The target is the putative lactose-specific phosphotransferase enzyme IIA component from Olsenella.

Target sequence: MDEESVQTSFEIIAMSGEARSKAYEALGSAKEGDFEVASSLLGEAQSALDKAHNIQTSLITRAARGESMTLDILLVHSQDHLMTSILALELIQELMELYRLRAEDRKETA

Starting antibody Fv, with VH and VL each numbered sequentially: VH: QVQLVQSGAEVKKPGASVKVSCKASGYTFTRSRYHWVRQAPGQGLEWMGEILFKYGYPNYNEKFNTRVTMTRDTSTSTVYMELSSLRSEDTAVYYCVLQPYNYDAPSQYYWGQGTTVTVSS VL: DIQLTQSPSFLSASVGDRVTITCSASTSVYFIEWYQQKPGKAPKLLIYTTIVLQSGVPSRFSGSGSGTEFTLTISSLQPEDFATYYCHQDGFKTSTFGQGTKLEIK

Structure prediction before any mutation:
């Protein structure tokens, strides 16, 4: 395995995991009604995911132009981390909107 | 057909502030990042910072951290860069740069026309 | 911060020459952008993600490299290629530009 490819796969995994963790922290803050903190944490998560995705796209582009690339379990694992973290962030954004609407309703009925 | 239009040239005195706007059109900007880059006369390009459009999450170059504020207005598709405590060395052309997020392709960069800010006493 | 050092800072060449500009990073980076800037104009993106030509950029431009060493090549220099060229990296924390390479036509 190419040492650069292994390092890149680990970076994608690490950044995807960090983003997913931040997104779940944001959801936790939204559950407690702290939507300013939740929004800040989502911003961090999105920033990390965008950068990890640009790395993945660079790898794909270089392979498509004929640079040698060995498909291995570590690279495959990095893709599942990235894609599942992207999906998690998107779903958490929707859940946060639901918690925001619920908080607004509770204030109006209190 | 992404287009970025920046606000007009500004002349300021030392100690004042300037706020440059950048309005985007021809693209859906829900997932994008804007950078601000400046270029003093006869000099190279200097990255000032970035802002994530959807959440307003900024990340500033340490050199400008105490003096720069980046904001955005989602309703008008506009981003802003404000630089305070201006000095003569802040005389430069200020560029906004759009970096859209795309699931299917690497990010590209689209540049505004630039805004000249002149700081003179 | 990641420092990008371009070599050479200044280059004089003739129409038809093959021109090579290098960009060295202080630590490994994943990909580099290359920009062309003519006097009085905003920078124009030539290459992104190290190797991908921007739409409308002539095929005489190419990019290569990985890790800490990256190269912009113009295979056959044309009169309109007189400009200053910048490399750029966009990392997780900061974005940086090289100091520029001014290309003059002999």
């Amino acid at each position: 395995m190419d040492e650069e490819s292994v390092q890149t796969s680990f970076e994608i995994i690490a950044m995807s995991g960090e983003a997913r963790s931040k997104a779940y922290e944001a959801l936790g803050s939204a559950k407690e009604g702290d939507f300013e903190v939740a929004s800040s944490l989502l911003g961090e998560a999105q920033s990390a995911l965008d950068k990890a995705h640009n790395i993945q796209t660079s790898l794909i582009t270089r392979a498509a132009r004929g640079e040698s690339m060995t498909l291995d379990i570590l690279l495959v694992h990095s893709q599942d981390h990235l894609m599942t973290s992207i999906l998690a962030l998107e779903l958490i954004q929707e859940l946060m909107e639901l918690y925001r609407l619920r908080a607004e309703d509770r204030k109006e009925t209190a | 057909q992404v287009q970025l239009v920046q606000s007009g040239a500004e002349v300021k005195k030392p100690g004042a502030s300037v706020k440059v706007s950048c309005k985007a059109s021809g693209y859906t900007f829900t997932r994008s990042r804007y950078h601000w880059v400046r270029q003093a006369p006869g000099q190279g390009l200097e990255w000032m910072g970035e802002i994530l459009f959807k959440y307003g999450y900024p990340n500033y170059n340490e050199k400008f951290n105490t003096r720069v504020t980046m904001t955005r207005d989602t309703s008008t598709s506009t981003v802003y860069m404000e630089l305070s405590s201006l000095r003569s060395e802040d005389t430069a052309v200020y560029y906004c740069v759009l970096q859209p997020y795309n699931y299917d392709a690497p990010s590209q960069y689209y540049w505004g026309q630039g805004t000249t800010v002149t700081v003179s006493s | 911060d990641i420092q990008l050092t371009q070599s050479p800072s200044f280059l004089s060449a003739s129409v038809g020459d093959r021109v090579t500009i290098t960009c060295s990073a202080s630590t490994s980076v994943y990909f580099i952008e290359w920009y062309q800037q003519k006097p009085g104009k905003a920078p124009k993106l030539l290459i992104y993600t190290t190797i991908v030509l921007q739409s409308g950029v002539p095929s005489r431009f190419s990019g290569s490299g990985s890790g800490t060493e990256f190269t912009l090549t113009i295979s056959s220099l044309q009169p309109e290629d007189f400009a200053t060229y910048y490399c750029h990296q966009d990392g997780f924390k900061t974005s940086t530009f090289g100091q520029g390479t001014k290309l003059e036509i002999k």

The structures and binding effects described here, however plausible, are computed rather than measured.

The first design mutates VL Gly91 to Ile in CDR-L3, where the glycine backbone hydrogen-bonds to target Lys51. The mutation is predicted to make the binder less sticky than the starting baseline. Isoleucine reaches target Ile55, but the hydrogen bond disappears and VL Phe31 and Phe92 lose hydrophobic contacts, suggesting that a branched side chain crowds its neighbors.

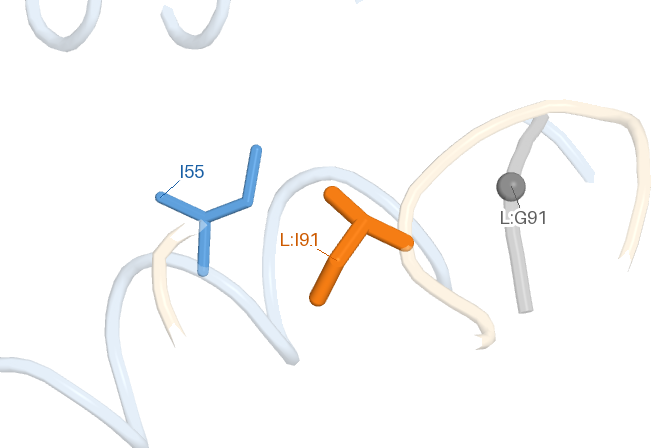
VL Gly91 to Ile beside target Ile55, with the old side chain in gray, the new one in orange and target residues in blue. Here and below, any dashes link polar atoms that lie close in one sampled model; the text counts only contacts that most of the models share.

The next design combines VH Tyr57 to Phe with VL Leu53 to Ile. The tyrosine, in CDR-H2, lies against target Gly43, Glu44 and Ser47, while the leucine has no persistent contact. This binder is predicted to stick worse than the baseline. The contacts are unchanged and offer no explanation.

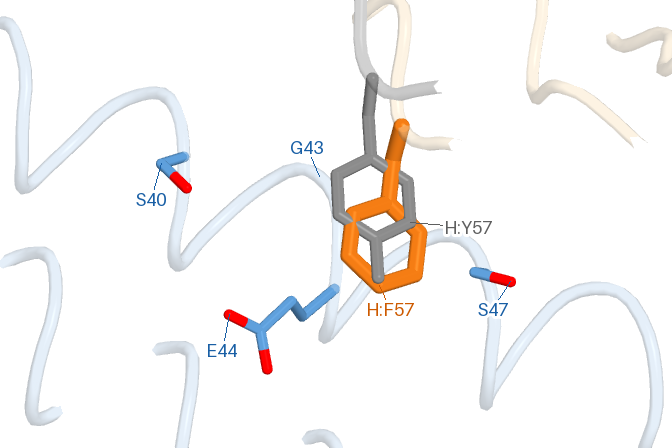
VH Tyr57 to Phe near target Gly43, Glu44 and Ser47.

VH Tyr101 to Gly is paired with VL Tyr30 to Trp. The first tyrosine, in CDR-H3, rests on target Asp50; the second, in CDR-L1, touches target Thr8 and Ile55 and hydrogen-bonds to Glu11. The predicted consequence is weakened binding. Glycine leaves the interface, and tryptophan keeps the other contacts but misses target Thr8. Either loss could contribute.

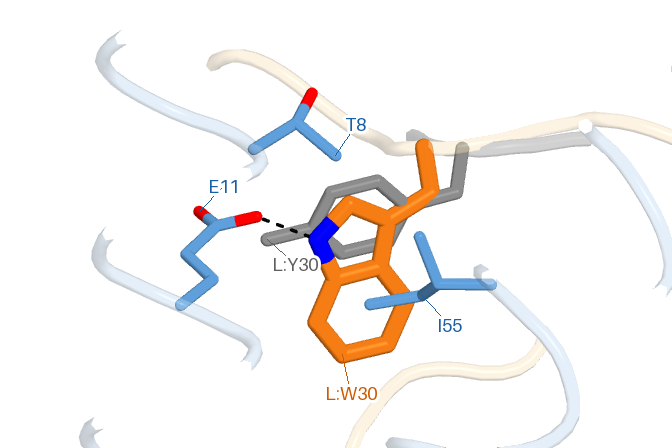
VL Tyr30 to Trp near target Thr8, Glu11 and Ile55.

Another design mutates VH Leu52 to Val and VH Tyr101 to Ala. The CDR-H2 leucine covers target Gly43 and Gln46, and the tyrosine meets Asp50. In the model, the pair leaves the binder about as sticky as the baseline, and it is not retained. Valine shifts to target Gln46 and Ser47, while alanine only grazes Asp50. A ring at VH 101 thus appears dispensable in this setting.

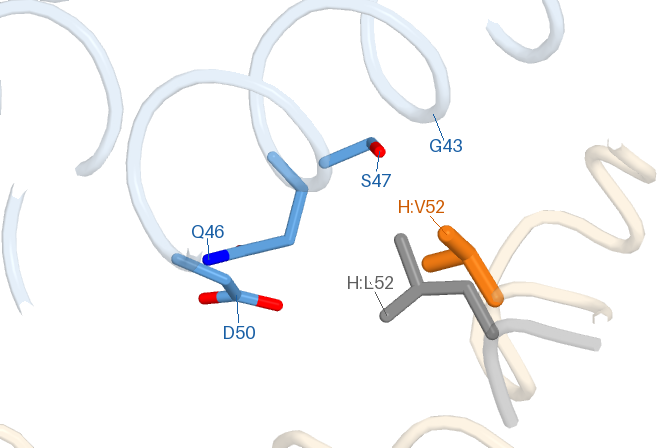
VH Leu52 to Val near target Gly43, Gln46 and Ser47.

VL Tyr30 to His replaces the ring that contacts target Thr8, Glu11 and Ile55. This binder is predicted to stick better and becomes the baseline. Histidine hydrogen-bonds to both target Thr8 and Glu11, where tyrosine bonded only to the glutamate, and still meets Ile55. A compact ring with two polar nitrogens probably suits this partly polar patch.

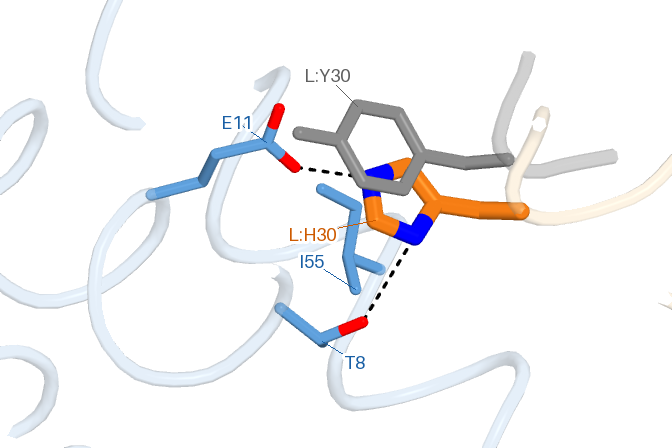
VL Tyr30 to His near target Thr8, Glu11 and Ile55.

VH Glu50 to Trp is tested with VH Tyr55 to Ser, both in CDR-H2. The glutamate forms a salt bridge with target Lys51; the tyrosine lies across target Leu42, Gly43 and Gln46 and hydrogen-bonds to Gln93. The computed consequence is greatly weakened binding. No reliable complex emerges, so new contacts cannot be assigned. Losing the charge pair, losing the aromatic surface or adding tryptophan's bulk could each be responsible.

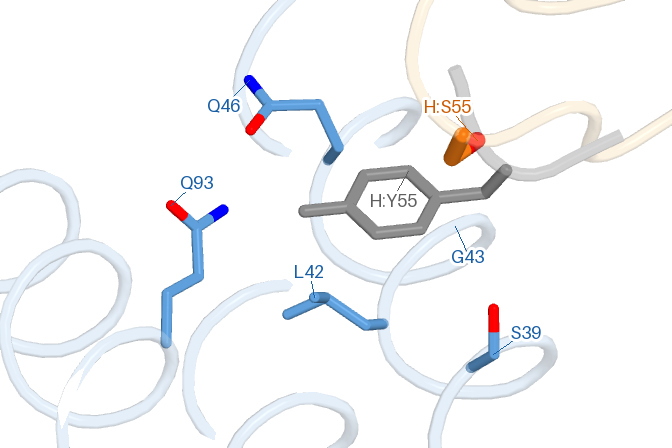
VH Tyr55 to Ser near target Leu42, Gly43, Gln46 and Gln93.

The following design carries VH Arg31 to Gln and VL Val29 to Pro. In the current baseline, the CDR-H1 arginine forms a salt bridge with target Asp50 and a hydrogen bond with His53, while the valine brushes target Glu4. Predicted stickiness is essentially unchanged, and the baseline stands. Glutamine only skims target Gln46 and Asp50, and proline makes no lasting contact. The salt bridge seems expendable, perhaps partly offset by a new hydrogen bond from VH Tyr101 to target His53.

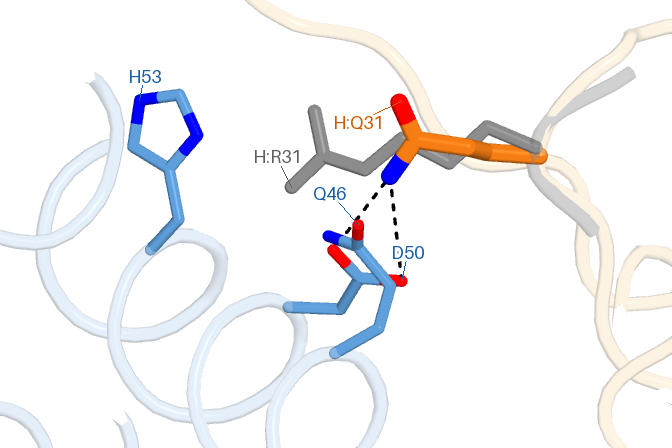
VH Arg31 to Gln near target Gln46, Asp50 and His53.

VL His30 to Met accompanies VL Phe92 to Trp. The histidine bonds to target Thr8 and Glu11; the CDR-L3 phenylalanine contacts target Glu11, Met15, Lys51, Ala52 and Ile55, with a backbone hydrogen bond to Lys51. The binder is expected to stick about as well as the baseline, which is kept. Methionine covers the histidine's patch without hydrogen bonds, and tryptophan settles against target Ala14, Met15, Glu18 and Ala48. New packing may compensate for the lost polar interactions.

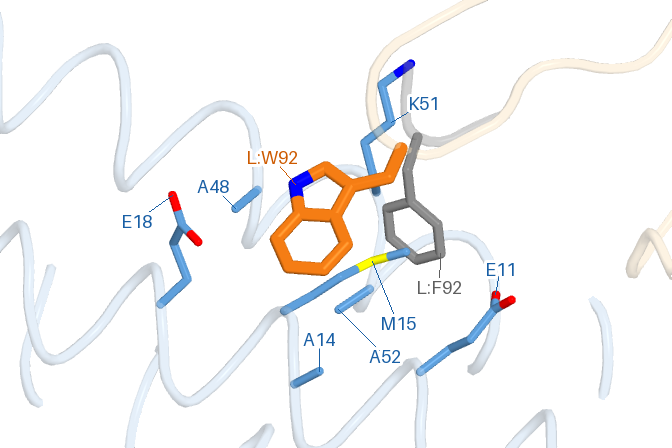
VL Phe92 to Trp near target Ala14, Met15, Glu18, Ala48 and Lys51.

Two CDR-H3 mutations come next, VH Tyr101 to Phe and VH Tyr103 to Asp. The first ring touches target Asp50 and Asn54; the second residue rests on target His53 and bonds to it through the backbone. The predicted consequence is strengthened binding, and both mutations enter the baseline. Phenylalanine contacts target Asp50 and His53, aspartate keeps the backbone bond, and VH Pro106 gains contact with target Ser58. The loop may seat more closely, although neither mutation can be credited alone.

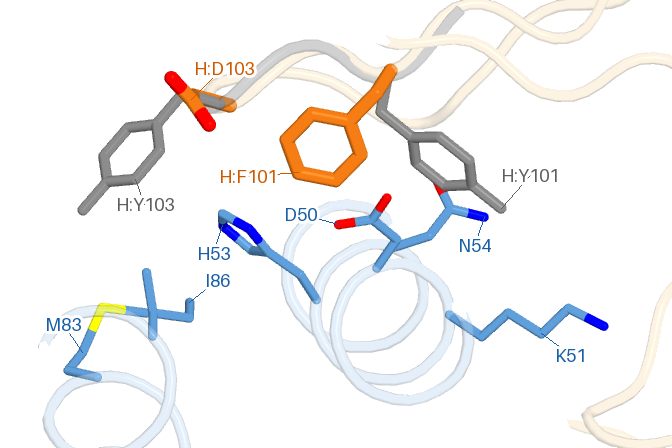
VH Tyr101 to Phe and VH Tyr103 to Asp near target Asp50, His53 and Asn54.

VH Tyr57 to Arg replaces the ring lying on target Gly43, Glu44 and Ser47. The mutation renders the modelled binder less sticky. Arginine gains a salt bridge with target Glu44 but no longer touches Ser47. An exposed charge pair may be a poor substitute for tyrosine's flat, hydroxyl-bearing ring.

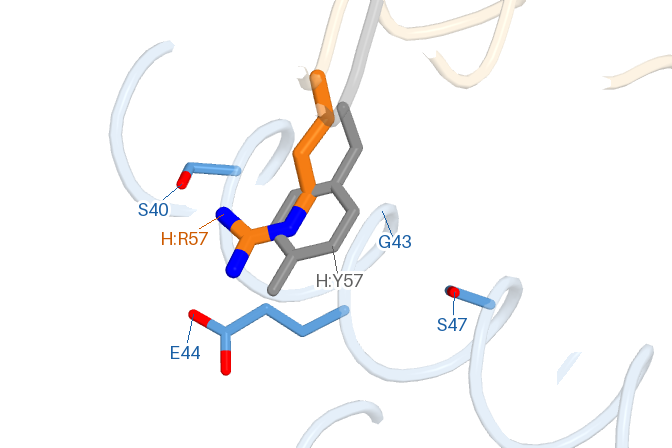
VH Tyr57 to Arg near target Gly43, Glu44 and Ser47.

VH Arg31 to Trp is combined with VH Leu52 to Thr. The arginine pairs with target Asp50, and the leucine now spans target Gly43, Gln46 and Ser47. This binder is predicted to stick far worse than the baseline. Tryptophan turns to target Leu89, threonine loses Gly43, and VH Tyr55 gives up its contacts with target Gln46 and Gln93. Since the earlier glutamine and valine were tolerated, added bulk at VH 31 or polarity at VH 52 is a likelier cause than the missing salt bridge.

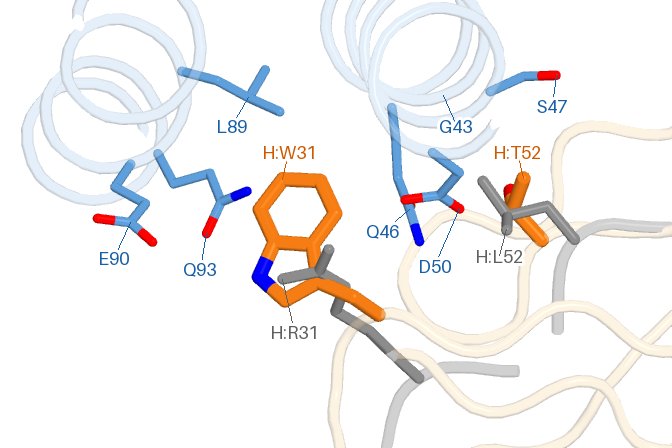
VH Leu52 to Thr and VH Arg31 to Trp near target Gln46, Ser47, Asp50 and Leu89.

A further design mutates VH Tyr55 to Arg and VH Phe101 to Leu. The tyrosine contacts target Leu42, Gly43, Gln46 and Gln93, and the phenylalanine meets Asp50 and His53. The computed consequence is sharply weakened binding. The model finds no dependable binding position. Because alanine was tolerated at VH 101 and the other design lacking VH Tyr55 behaved similarly, suspicion falls on the tyrosine's loss, though it is never isolated.

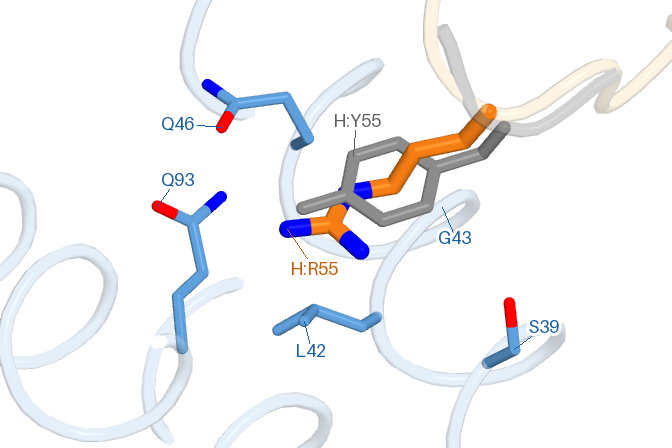
VH Tyr55 to Arg, overlaid on the baseline pose, near target Leu42, Gly43, Gln46 and Gln93.

VH Leu52 to Ser is paired with VL Phe92 to Tyr. The leucine covers target Gly43, Gln46 and Ser47, and the phenylalanine sits among target Met15, Lys51, Ala52 and Ile55. Together the mutations lower predicted stickiness. Serine loses contact, while tyrosine moves toward target Ala48 and hydrogen-bonds to Glu18. A similar shift by tryptophan was tolerated, which points tentatively to the lost hydrophobic packing at VH 52.

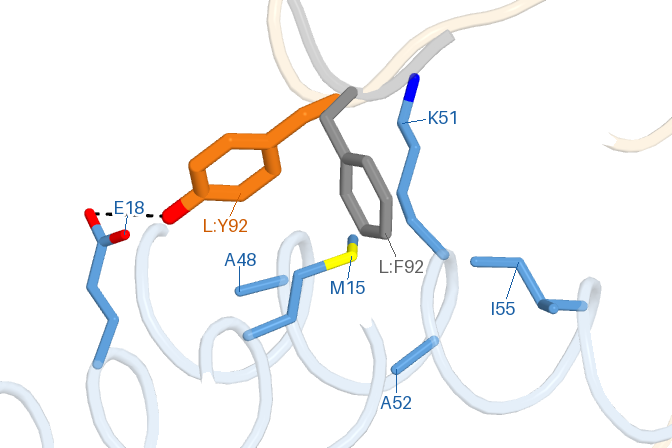
VL Phe92 to Tyr near target Met15, Glu18, Ala48 and Lys51.

VH Arg33 to His alters a CDR-H1 residue that hydrogen-bonds to target Ser47 and lies against the like-charged Lys51. The binder is expected to stick about as well as the baseline, and arginine is retained. Histidine touches target Ser47 and hydrogen-bonds to Asp50, while VL Asp90 gains a salt bridge with target Lys51. These gains and the relief of repulsion may balance the lost bonds to the serine.

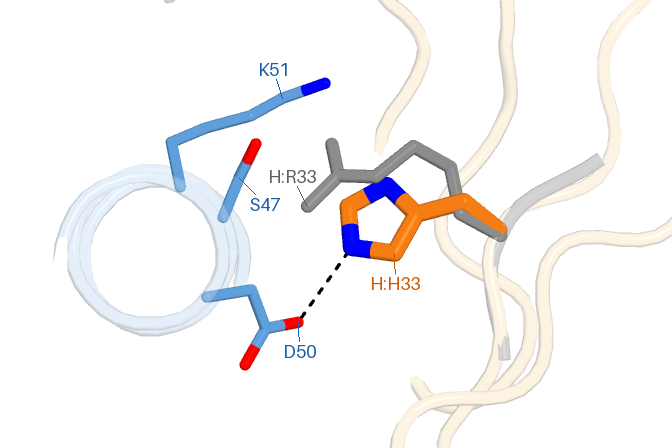
VH Arg33 to His near target Ser47, Asp50 and Lys51.

VL Thr50 to Val changes a CDR-L2 residue resting on target Arg62. The predicted consequence is preserved binding, and the baseline is unchanged. Valine, similar in shape, makes the same contact, so the threonine hydroxyl probably contributes little.

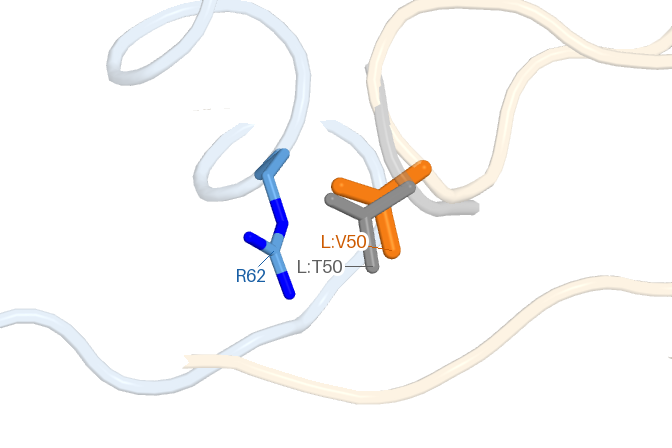
VL Thr50 to Val beside target Arg62.

VH Phe101 to Asp is tested with VL Ile51 to Leu. The phenylalanine contacts target Asp50 and His53; the CDR-L2 isoleucine contacts target Arg62, Arg65 and Glu67. In the model, the pair renders the binder far less sticky. Aspartate places a negative charge beside target Asp50, which loses its salt bridge with VH Arg31 but gains one with VH Arg33. Leucine keeps both target arginines and loses Glu67. Charge repulsion is the likelier cause, though the two effects are not separated.

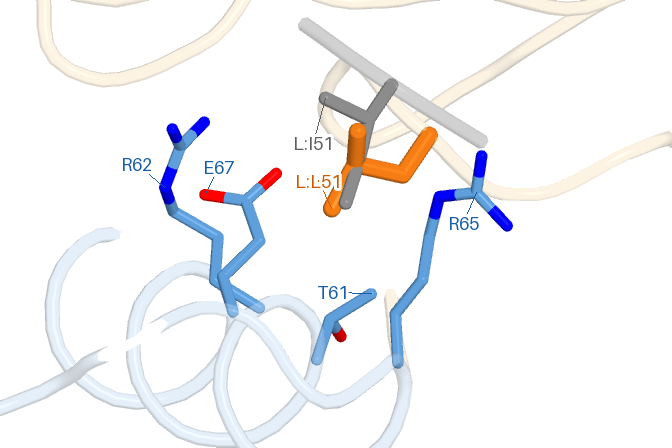
VL Ile51 to Leu near target Arg62, Arg65 and Glu67.

The best design carries VL Tyr30 to His, VH Tyr101 to Phe and VH Tyr103 to Asp. It is predicted to bind far better than the starting Fv, with moderate confidence in the modelled interface.

Final sequence: VH: QVQLVQSGAEVKKPGASVKVSCKASGYTFTRSRYHWVRQAPGQGLEWMGEILFKYGYPNYNEKFNTRVTMTRDTSTSTVYMELSSLRSEDTAVYYCVLQPFNDDAPSQYYWGQGTTVTVSS VL: DIQLTQSPSFLSASVGDRVTITCSASTSVHFIEWYQQKPGKAPKLLIYTTIVLQSGVPSRFSGSGSGTEFTLTISSLQPEDFATYYCHQDGFKTSTFGQGTKLEIK

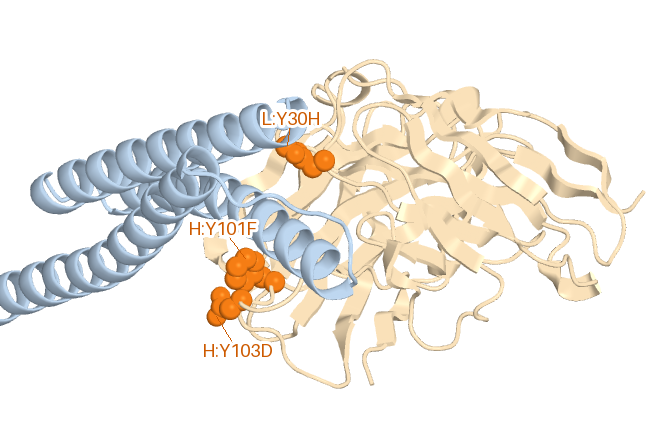
The final complex, with the target in pale blue, the binder in pale orange and side chains that differ from the start as orange spheres.

The predictions favor a binder that follows the target's helical surface from Leu42 to Arg65 and reaches across to Thr8, Glu11 and Met15. Around target Gly43, they favor tyrosines at VH 55 and 57 and an aliphatic side chain at VH 52. Target Lys51 is held by the acidic VH Glu50 and the backbones of VL Gly91 and Phe92, with the aromatic ring at VL 92 covering target Met15. Histidine at VL 30, the only individually demonstrated gain in the model, supplies hydrogen bonds to target Thr8 and Glu11. Near target Asp50 and His53, the favored combination is phenylalanine at VH 101 with aspartate at VH 103.

The predictions disfavor isoleucine's bulk at VL 91 and arginine at VH 57. Less certainly, since the evidence comes from paired mutations, they argue against replacing VH Tyr55, small polar residues at VH 52, tryptophan at VH 31 or 50, and an acidic side chain facing target Asp50.